# Designing a nanobody against bacterial bifunctional riboflavin kinase/FMN adenylyltransferase

Target sequence: MAGPPYRVSGTVVQGDGRGRRIGFPTANLETWPRQVLPANGVYACWAGLADRAAPHPAVVNIGVRPTFGGQSMTVEAHLIHFAGDLYGQTLALDFVQRLRGEQRFAGIEALVAQIANDREAAQQTLASL

Starting nanobody, numbered sequentially like the target: QVQLVESGGGLVQAGDSLRLSCAASGRTSSSMAMAWFRQAPGKEREFVAAIVWGIDRTYYADSVRGRFTISKDNAKNTVNLRMNSLKSEDTAIYYCAAASEFLESGYDEPEEYQYWGQGTQVTVSS

Backbone model:
């Protein structure tokens, strides 16, 4: 019997809606202090929103950021085929599978292709549940 | 080979707004990200904001989130930093930087940026 899902909650802070021109809108989360985060990488997740009964499929990027006095980790969520404004909402992210580690990109085409591949991989992973 | 020239700095009072511009020239099509960093006297250079070129992803330091906005102008090949609600703590030399590669979690590391402008002074009096 699997234990409870690994869950991270946070409030969506400044997301950039301009990514919709290329189909990759993002929601950056402000997580609570001392929230334990998974290792750096890209993950398939279910995103829970307060105004929706069913969770939404998401690709989540976990990154490390140096801060004054230490380090923090960033949580950047991309809800797959989601339409709507997430700013100010609380998301609950259930982590299902790590898809890959972070990568370095020297061309925009490679970055866009990888984002699309991540989306497809997440959808396949989440659909198999 | 990317050349960066900042402009728009100056002396303002706390609460004012200011808009910095960074004009990029040279092989700008090879840049993956552009950023603003700042350095106050006696302090380390610190991250302010970044934008990934070609997609609309932006990043902000916690100290400026909600007050500063980074944007790009493709027609002028510029990256702008609109700074609202300025505080004396924002006093610094502001540097534009460009990276030829994008490391997904490395946008706030100065070592990830290969090209730097000469800086523009912003002074906020109380």
């Amino acid at each position: 019997m699997a234990g409870p899902p690994y869950r991270v909650s946070g409030t969506v802070v400044q997301g950039d809606g301009r990514g919709r021109r290329i189909g990759f809108p993002t929601a950056n989360l402000e997580t609570w202090p001392r929230q334990v985060l998974p290792a750096n990488g890209v993950y398939a997740c279910w995103a829970g929103l307060a105004d929706r009964a069913a969770p939404h499929p998401a690709v989540v990027n976990i990154g490390v950021r140096p801060t004054f006095g230490g380090q923090s980790m960033t949580v950047e969520a991309h809800l797959i085929h989601f339409a709507g404004d997430l700013y100010g909402q609380t998301l609950a992210l259930d982590f299902v599978q790590r898809l890959r580690g972070e990568q370095r990109f020297a061309g925009i085409e490679a970055l866009v292709a990888q984002i699309a591949n991540d989306r497809e991989a997440a959808q396949q992973t989440l659909a198999s549940l | 080979q990317v050349q960066l020239v900042e402009s728009g700095g100056g002396l303002v009072q706390a609460g004012d707004s200011l808009r910095l511009s960074c004009a990029a020239s040279g092989r700008t099509s090879s840049s993956m990200a552009m950023a603003w960093f700042r350095q106050a006297p006696g302090k380390e250079r610190e991250f302010v904001a970044a934008i990934v070129w070609g997609i609309d992803r932006t990043y902000y330091a916690d100290s400026v989130r909600g007050r500063f906005t980074i944007s790009k102008d493709n027609a002028k090949n510029t990256v702008n930093l609109r700074m609202n609600s300025l505080k004396s703590e924002d006093t610094a030399i502001y540097y534009c930087a460009a990276a030829s590669e994008f490391l997904e979690s490395g946008y706030d590391e100065p070592e990830e940026y290969q090209y730097w402008g000469q800086g523009t002074q912003v002074t906020v009096s109380s």

All structures and outcomes here are computed predictions, with no experiment behind them.

## Round 1

Q: What does E112Y do in the nanobody's CDR3?

A: It ranks far worse than the starting design. Glu112 forms a salt bridge with target Arg104, which neutral tyrosine cannot do. The variant has no reliable docked structure, so losing that charge pair is only a plausible cause.

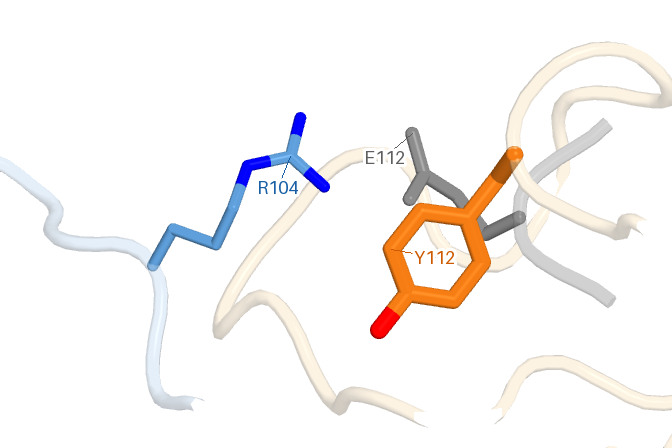
E112Y beside target Arg104, with the old side chain gray, the new one orange and target residues blue. Only one of the repeated predictions is pictured each time, with dashes for its possible hydrogen bonds; the text counts only contacts that most of the models share.

## Round 2

Q: How does E101D/F102W/Y107Q, all in CDR3, fare?

A: It underperforms badly in silico. Originally, Glu101 pairs with target Arg104, Phe102 makes a backbone hydrogen bond with target Phe105, and Tyr107 only grazes target Thr74. The variant cannot be placed with confidence, and no single mutation can be blamed.

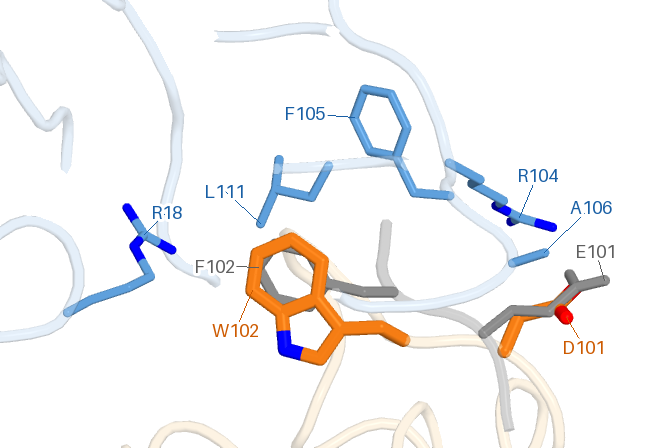
E101D and F102W with target Arg104, Phe105, Ala106 and Leu111.

## Round 3

Q: What happens with F102W/L103V?

A: This pair also ranks far lower, leaving the starting design in place. Leu103 lies against target Glu102 and Arg104, beside the backbone bond made by the binder's Phe102. Bulkier tryptophan or shorter, branched valine might disturb this pairing, but there is no dependable model to check.

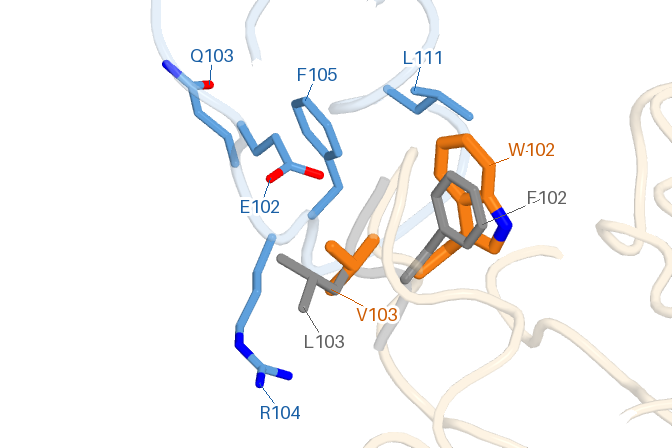
F102W and L103V with target Glu102, Gln103, Arg104 and Phe105.

## Round 4

Q: What is the effect of D108S in CDR3?

A: The ranking is essentially unchanged, and the mutation is not kept. Asp108 forms a salt bridge with target Arg65, whereas the small, neutral serine rests against target Pro66. The binder's Glu101 also loses its bridge to target Arg104, while CDR2 gains contacts. The Asp108 charge pair appears dispensable.

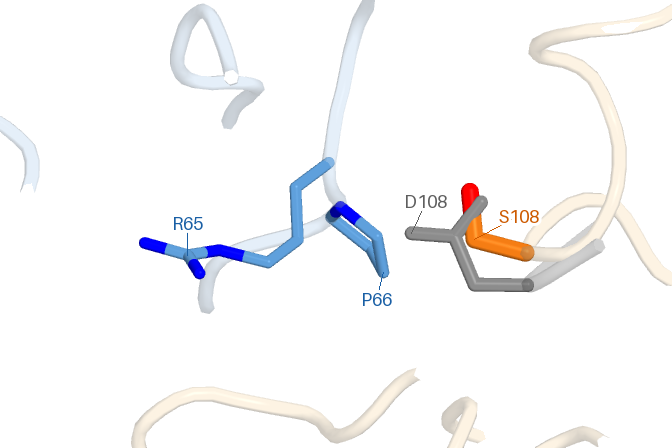
D108S with target Arg65 and Pro66.

## Round 5

Q: How does G54E/E101D compare with the starting design?

A: It ranks worse. Gly54 in CDR2 only brushes target Ile108, while Glu101 contacts target Arg104 and Ala106. The mutations add one acidic side chain and shorten another, but the predicted complex is too uncertain to show which matters.

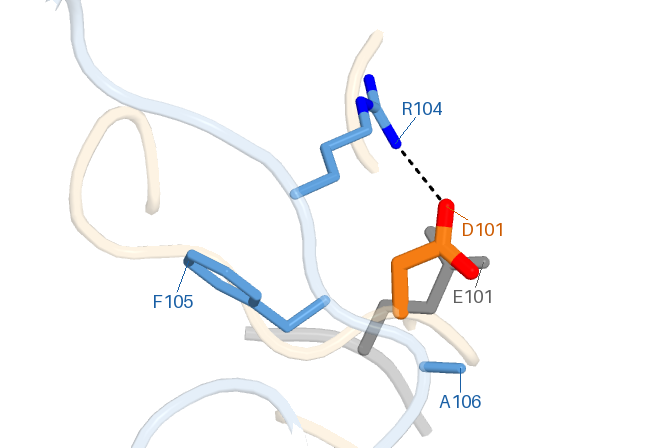
E101D with target Arg104, Phe105 and Ala106.

## Round 6

Q: What comes of R57Y/L103R/E109D, spanning CDR2 and CDR3?

A: It is predicted to diminish binding sharply. Tyrosine cannot reproduce the salt bridge from Arg57 to target Glu76, and arginine at binder position 103 could repel target Arg104. Glu109 has no lasting contact to lose. Without a trustworthy docked model, these explanations remain guesses.

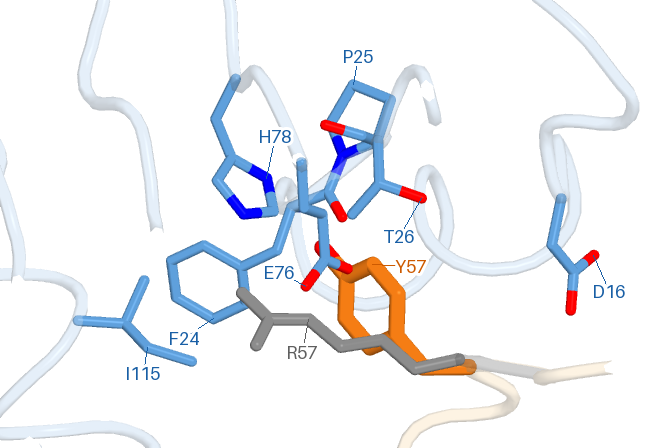
R57Y, laid onto the earlier design's pose, with target Phe24, Glu76, His78 and Ile115.

## Round 7

Q: What does G54E/R57W/D108S do?

A: It outperforms the starting design in silico and becomes the best design so far. The nanobody shifts on the target. Where Arg57 bonded to target Glu76 and His78, Trp57 lies against target Arg18, Ile22 and Leu111 and hydrogen-bonds to the Arg18 backbone. Glu54 meets target Ile108, and Ser108 trades target Arg65 for Pro66.

Tryptophan's broad ring and NH group plausibly suit this largely nonpolar helical patch. D108S alone made little difference, which points toward CDR2, but neither mutation there is isolated.

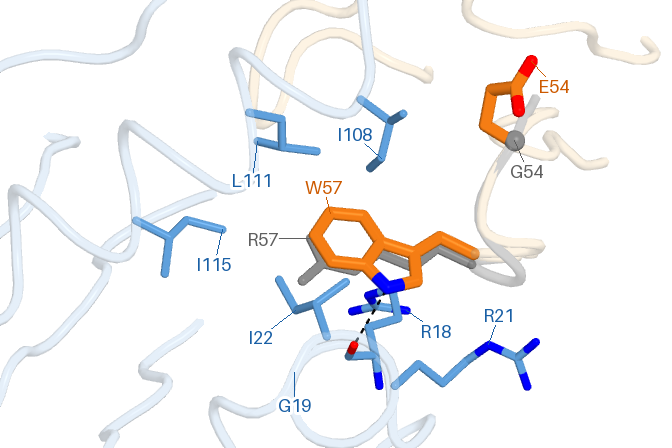
R57W and G54E, with the old binder laid onto the new pose, near target Arg18, Ile22, Ile108 and Leu111.

## Round 8

Q: How does E54Y/Y107Q fare?

A: It ranks about level with the best design so far and is not adopted. Tyr54 makes less contact with target Ile108 than glutamate does, and Gln107 gives up the tyrosine's contacts with target Arg65 and Pro66. Gains elsewhere, including binder Met32 against target Ala106 and Ile108, may compensate.

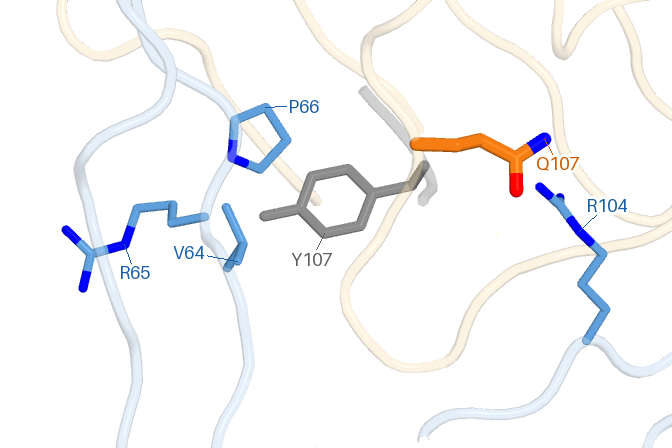
Y107Q with target Val64, Arg65 and Pro66.

## Round 9

Q: What follows from T58W/S100H, in CDR2 and CDR3?

A: The design ranks lower. Thr58 hydrogen-bonds through its backbone to target Arg18, while Trp58 leans on target Arg21 instead. Ser100 skims target Phe105 and Ala106, but His100 finds no consistent partner. The larger side chains may fit less well, though their effects cannot be separated.

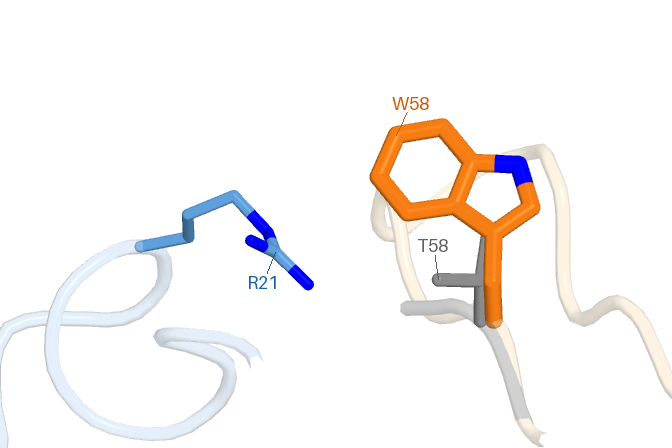
T58W with target Arg21.

## Round 10

Q: What does E101D do on its own?

A: It ranks worse than the best design so far. Glu101 lies along the target loop at Arg104, Phe105 and Ala106. Aspartate keeps the charge but is one carbon shorter, and the variant gives no reliable complex. In this background, the extra reach may matter.

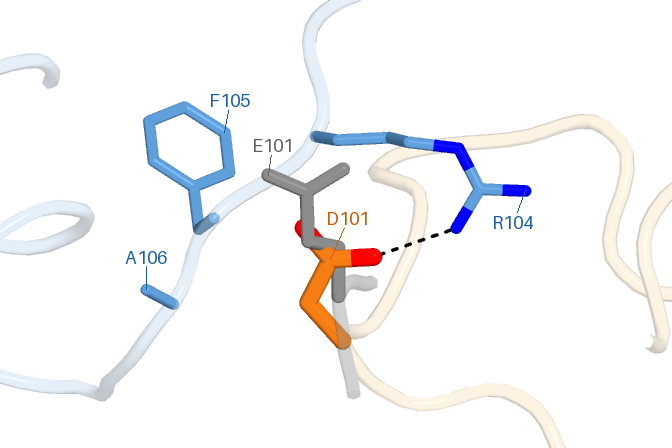
E101D with target Arg104, Phe105 and Ala106.

## Round 11

Q: What is the result of L103F/S105G in CDR3?

A: It is predicted to boost binding, and both mutations are carried forward. Phe103 covers the same target residues as leucine, Glu102, Gln103 and Arg104, with a broader, flatter surface. Gly105 gives up serine's hydrogen bonds to target Val64 and Glu102, while framework Asp62 gains a backbone bond with target Pro66. Better ring packing or a more adaptable loop could explain the gain.

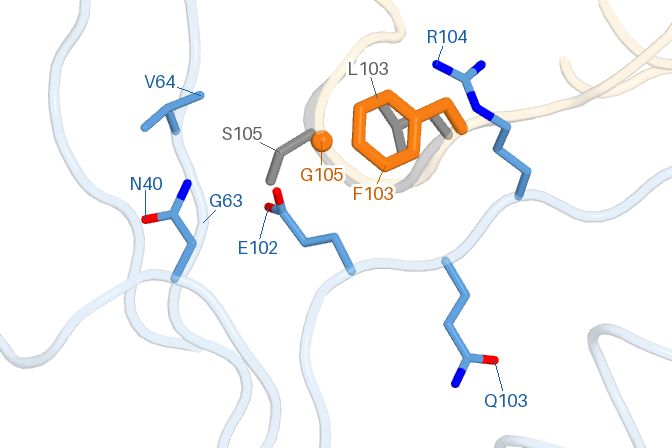
L103F and S105G with target Val64, Glu102, Gln103 and Arg104.

## Round 12

Q: How does M32K/E101D, in CDR1 and CDR3, fare?

A: It underperforms in silico. Met32 touches target Phe105, Ala106, Gly107, Ile108 and Leu111, whereas Lys32 keeps only Ala106, adding a hydrogen bond to its backbone. Asp101 gains a salt bridge with target Arg104. The new polar contacts may not repay the lost nonpolar packing.

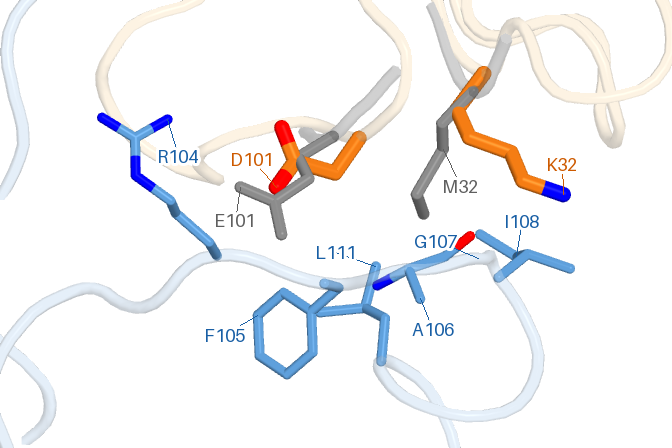
M32K and E101D with target Arg104, Phe105, Ala106, Ile108 and Leu111.

## Round 13

Q: What does E109P do in CDR3?

A: It ranks higher and becomes the best design so far. Glu109 hydrogen-bonds to target Gln71, while proline makes no persistent target contact, so the benefit is probably indirect. Proline restricts the backbone and may steady the loop. Elsewhere, binder Ser31 and Glu54 gain hydrogen bonds to the backbones of target Ala106 and Ile108, respectively.

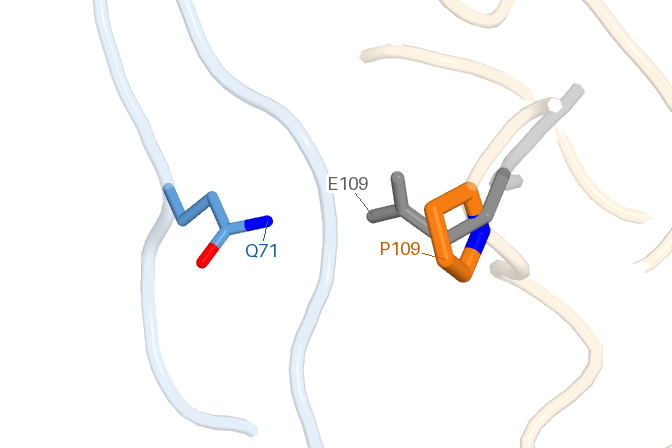
E109P with target Gln71.

## Round 14

Q: What happens with Y59V/F103I, in CDR2 and CDR3?

A: The ranking falls far lower. Tyr59 rests against target Arg18 and Phe103 against target Glu102, Gln103 and Arg104, but the branched replacements hardly reach them. Binder Thr58 also loses its backbone bond to target Arg18. Flat rings seem to suit these long polar side chains, although either mutation could dominate the loss.

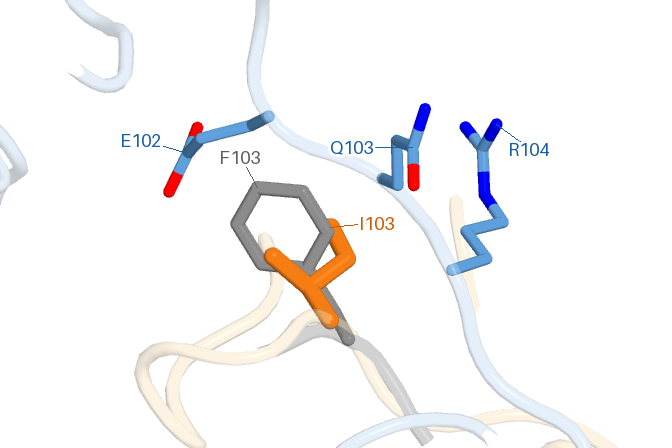
F103I with target Glu102, Gln103 and Arg104.

## Round 15

Q: How does E104D/Y107L compare?

A: It ranks far worse. Asp104 keeps glutamate's salt bridge with target Arg100 and hydrogen bonds with target Gln103, but loses contact with target Glu102. Leu107 retains target Pro66 but not Arg65, and framework Asp62 loses contacts in the same region. Since Tyr107 was replaced at no net cost in round 8, the shorter acid is a suspect, though untested alone.

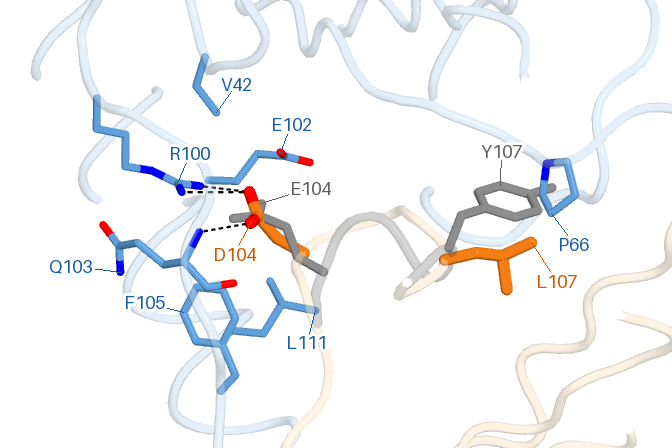
E104D and Y107L with target Pro66, Arg100, Glu102, Gln103 and Phe105.

## Round 16

Q: What does E54I/W57R do in CDR2?

A: It is predicted to diminish binding greatly, and no convincing complex emerges. Isoleucine lacks the carboxylate with which Glu54 can bond to the backbone of target Ile108. Arginine replaces the Trp57 ring with a positive charge near target Arg18, Ile22 and Leu111. Arg57 had an acidic partner in the starting pose, but may suit this patch poorly.

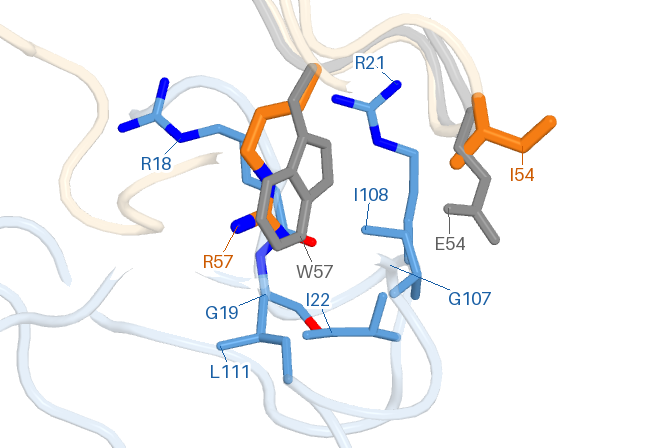
W57R and E54I, laid onto the earlier design's pose, with target Arg18, Ile22, Ile108 and Leu111.

## Round 17

Q: How does M32K/E101D fare in the design carrying Pro109?

A: It outperforms the best design so far in silico and is kept. Met32 by now has no stable target contact, and Lys32 reaches target Ala106. Asp101 gives up target Phe105 and Ala106 but adds a salt bridge to Arg104, which binder Ser108 and Glu112 also engage more fully.

The same pair ranked worse in round 12, when methionine still had packing to lose. E101D alone also ranked worse earlier, so the benefit appears to depend on the surrounding sequence.

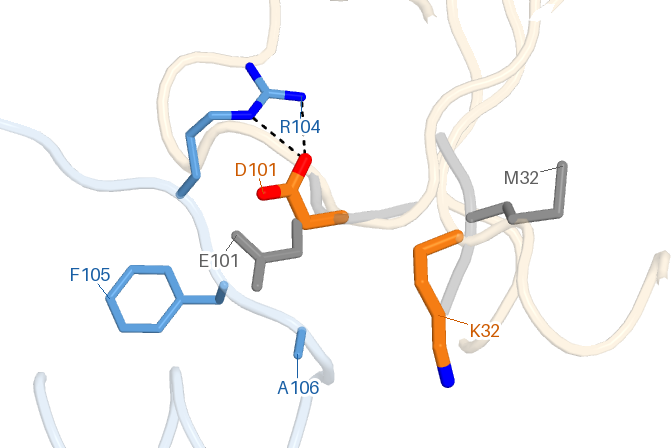
E101D and M32K with target Arg104, Phe105 and Ala106.

## Round 18

Q: What is the effect of F103Q/E112Q in CDR3?

A: It ranks far lower and is dropped. Gln103 retains target Arg104 but loses the ring's contacts with target Glu102 and Gln103. Neutral Gln112 cannot keep the salt bridge to target Arg104, and binder Asp101 and Ser108 lose their hydrogen bonds to that residue. Weakening this network probably contributes, echoing round 1.

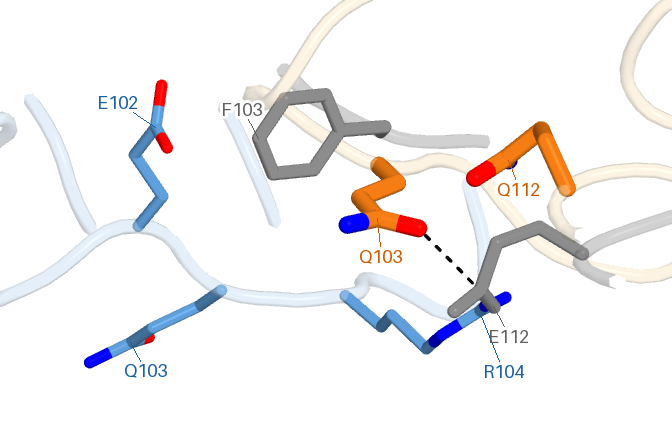
F103Q and E112Q with target Glu102, Gln103 and Arg104.

## The final design

The best design overall comes from round 17 and carries M32K/G54E/R57W/E101D/L103F/S105G/D108S/E109P. It ranks far better than the start, with a moderately confident predicted interface.

Final sequence: QVQLVESGGGLVQAGDSLRLSCAASGRTSSSKAMAWFRQAPGKEREFVAAIVWEIDWTYYADSVRGRFTISKDNAKNTVNLRMNSLKSEDTAIYYCAAASDFFEGGYSPPEEYQYWGQGTQVTVSS

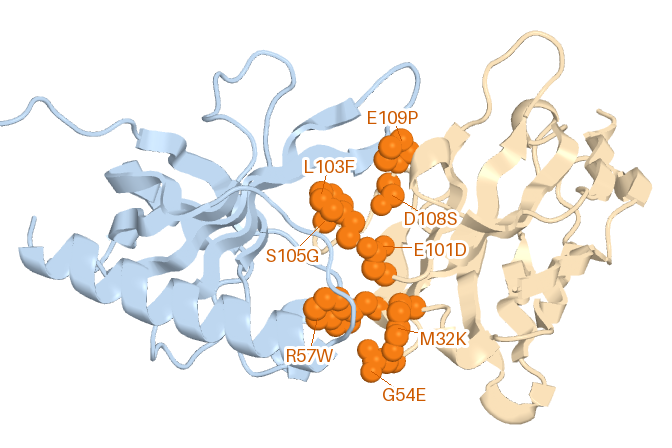
The whole final complex, with the target pale blue, the binder pale orange and side chains that differ from the start as orange spheres.

## What this target wants from a binder

The predictions favor a CDR3 that follows the target from Arg100 to Phe105. Binder Phe102 and Glu104 pair with its backbone, Glu104 also bridges to target Arg100, and Phe103 lays an aromatic ring across target Glu102 to Arg104. Acids at binder positions 101 and 112 meet target Arg104, with the preferred length at 101 depending on context. Gly105 and Pro109 may help by shaping the loop.

In CDR2, the models favor Trp57 against target Arg18, Ile22 and Leu111, with Tyr59 beside it and Thr58 making a backbone bond. Glu54 contacts target Ile108 but seems less essential. Framework Phe47 and Asp62 join Tyr107 around target Arg65 and Pro66.

The predictions disfavor removing the charge at binder position 112. Lower-ranking combinations also suggest avoiding tryptophan at 102, non-aromatic replacements for Phe103 or Tyr59, a shorter acid at 104, added bulk at 58 and 100, and arginine at 57 in the final pose, though none of these is tested alone.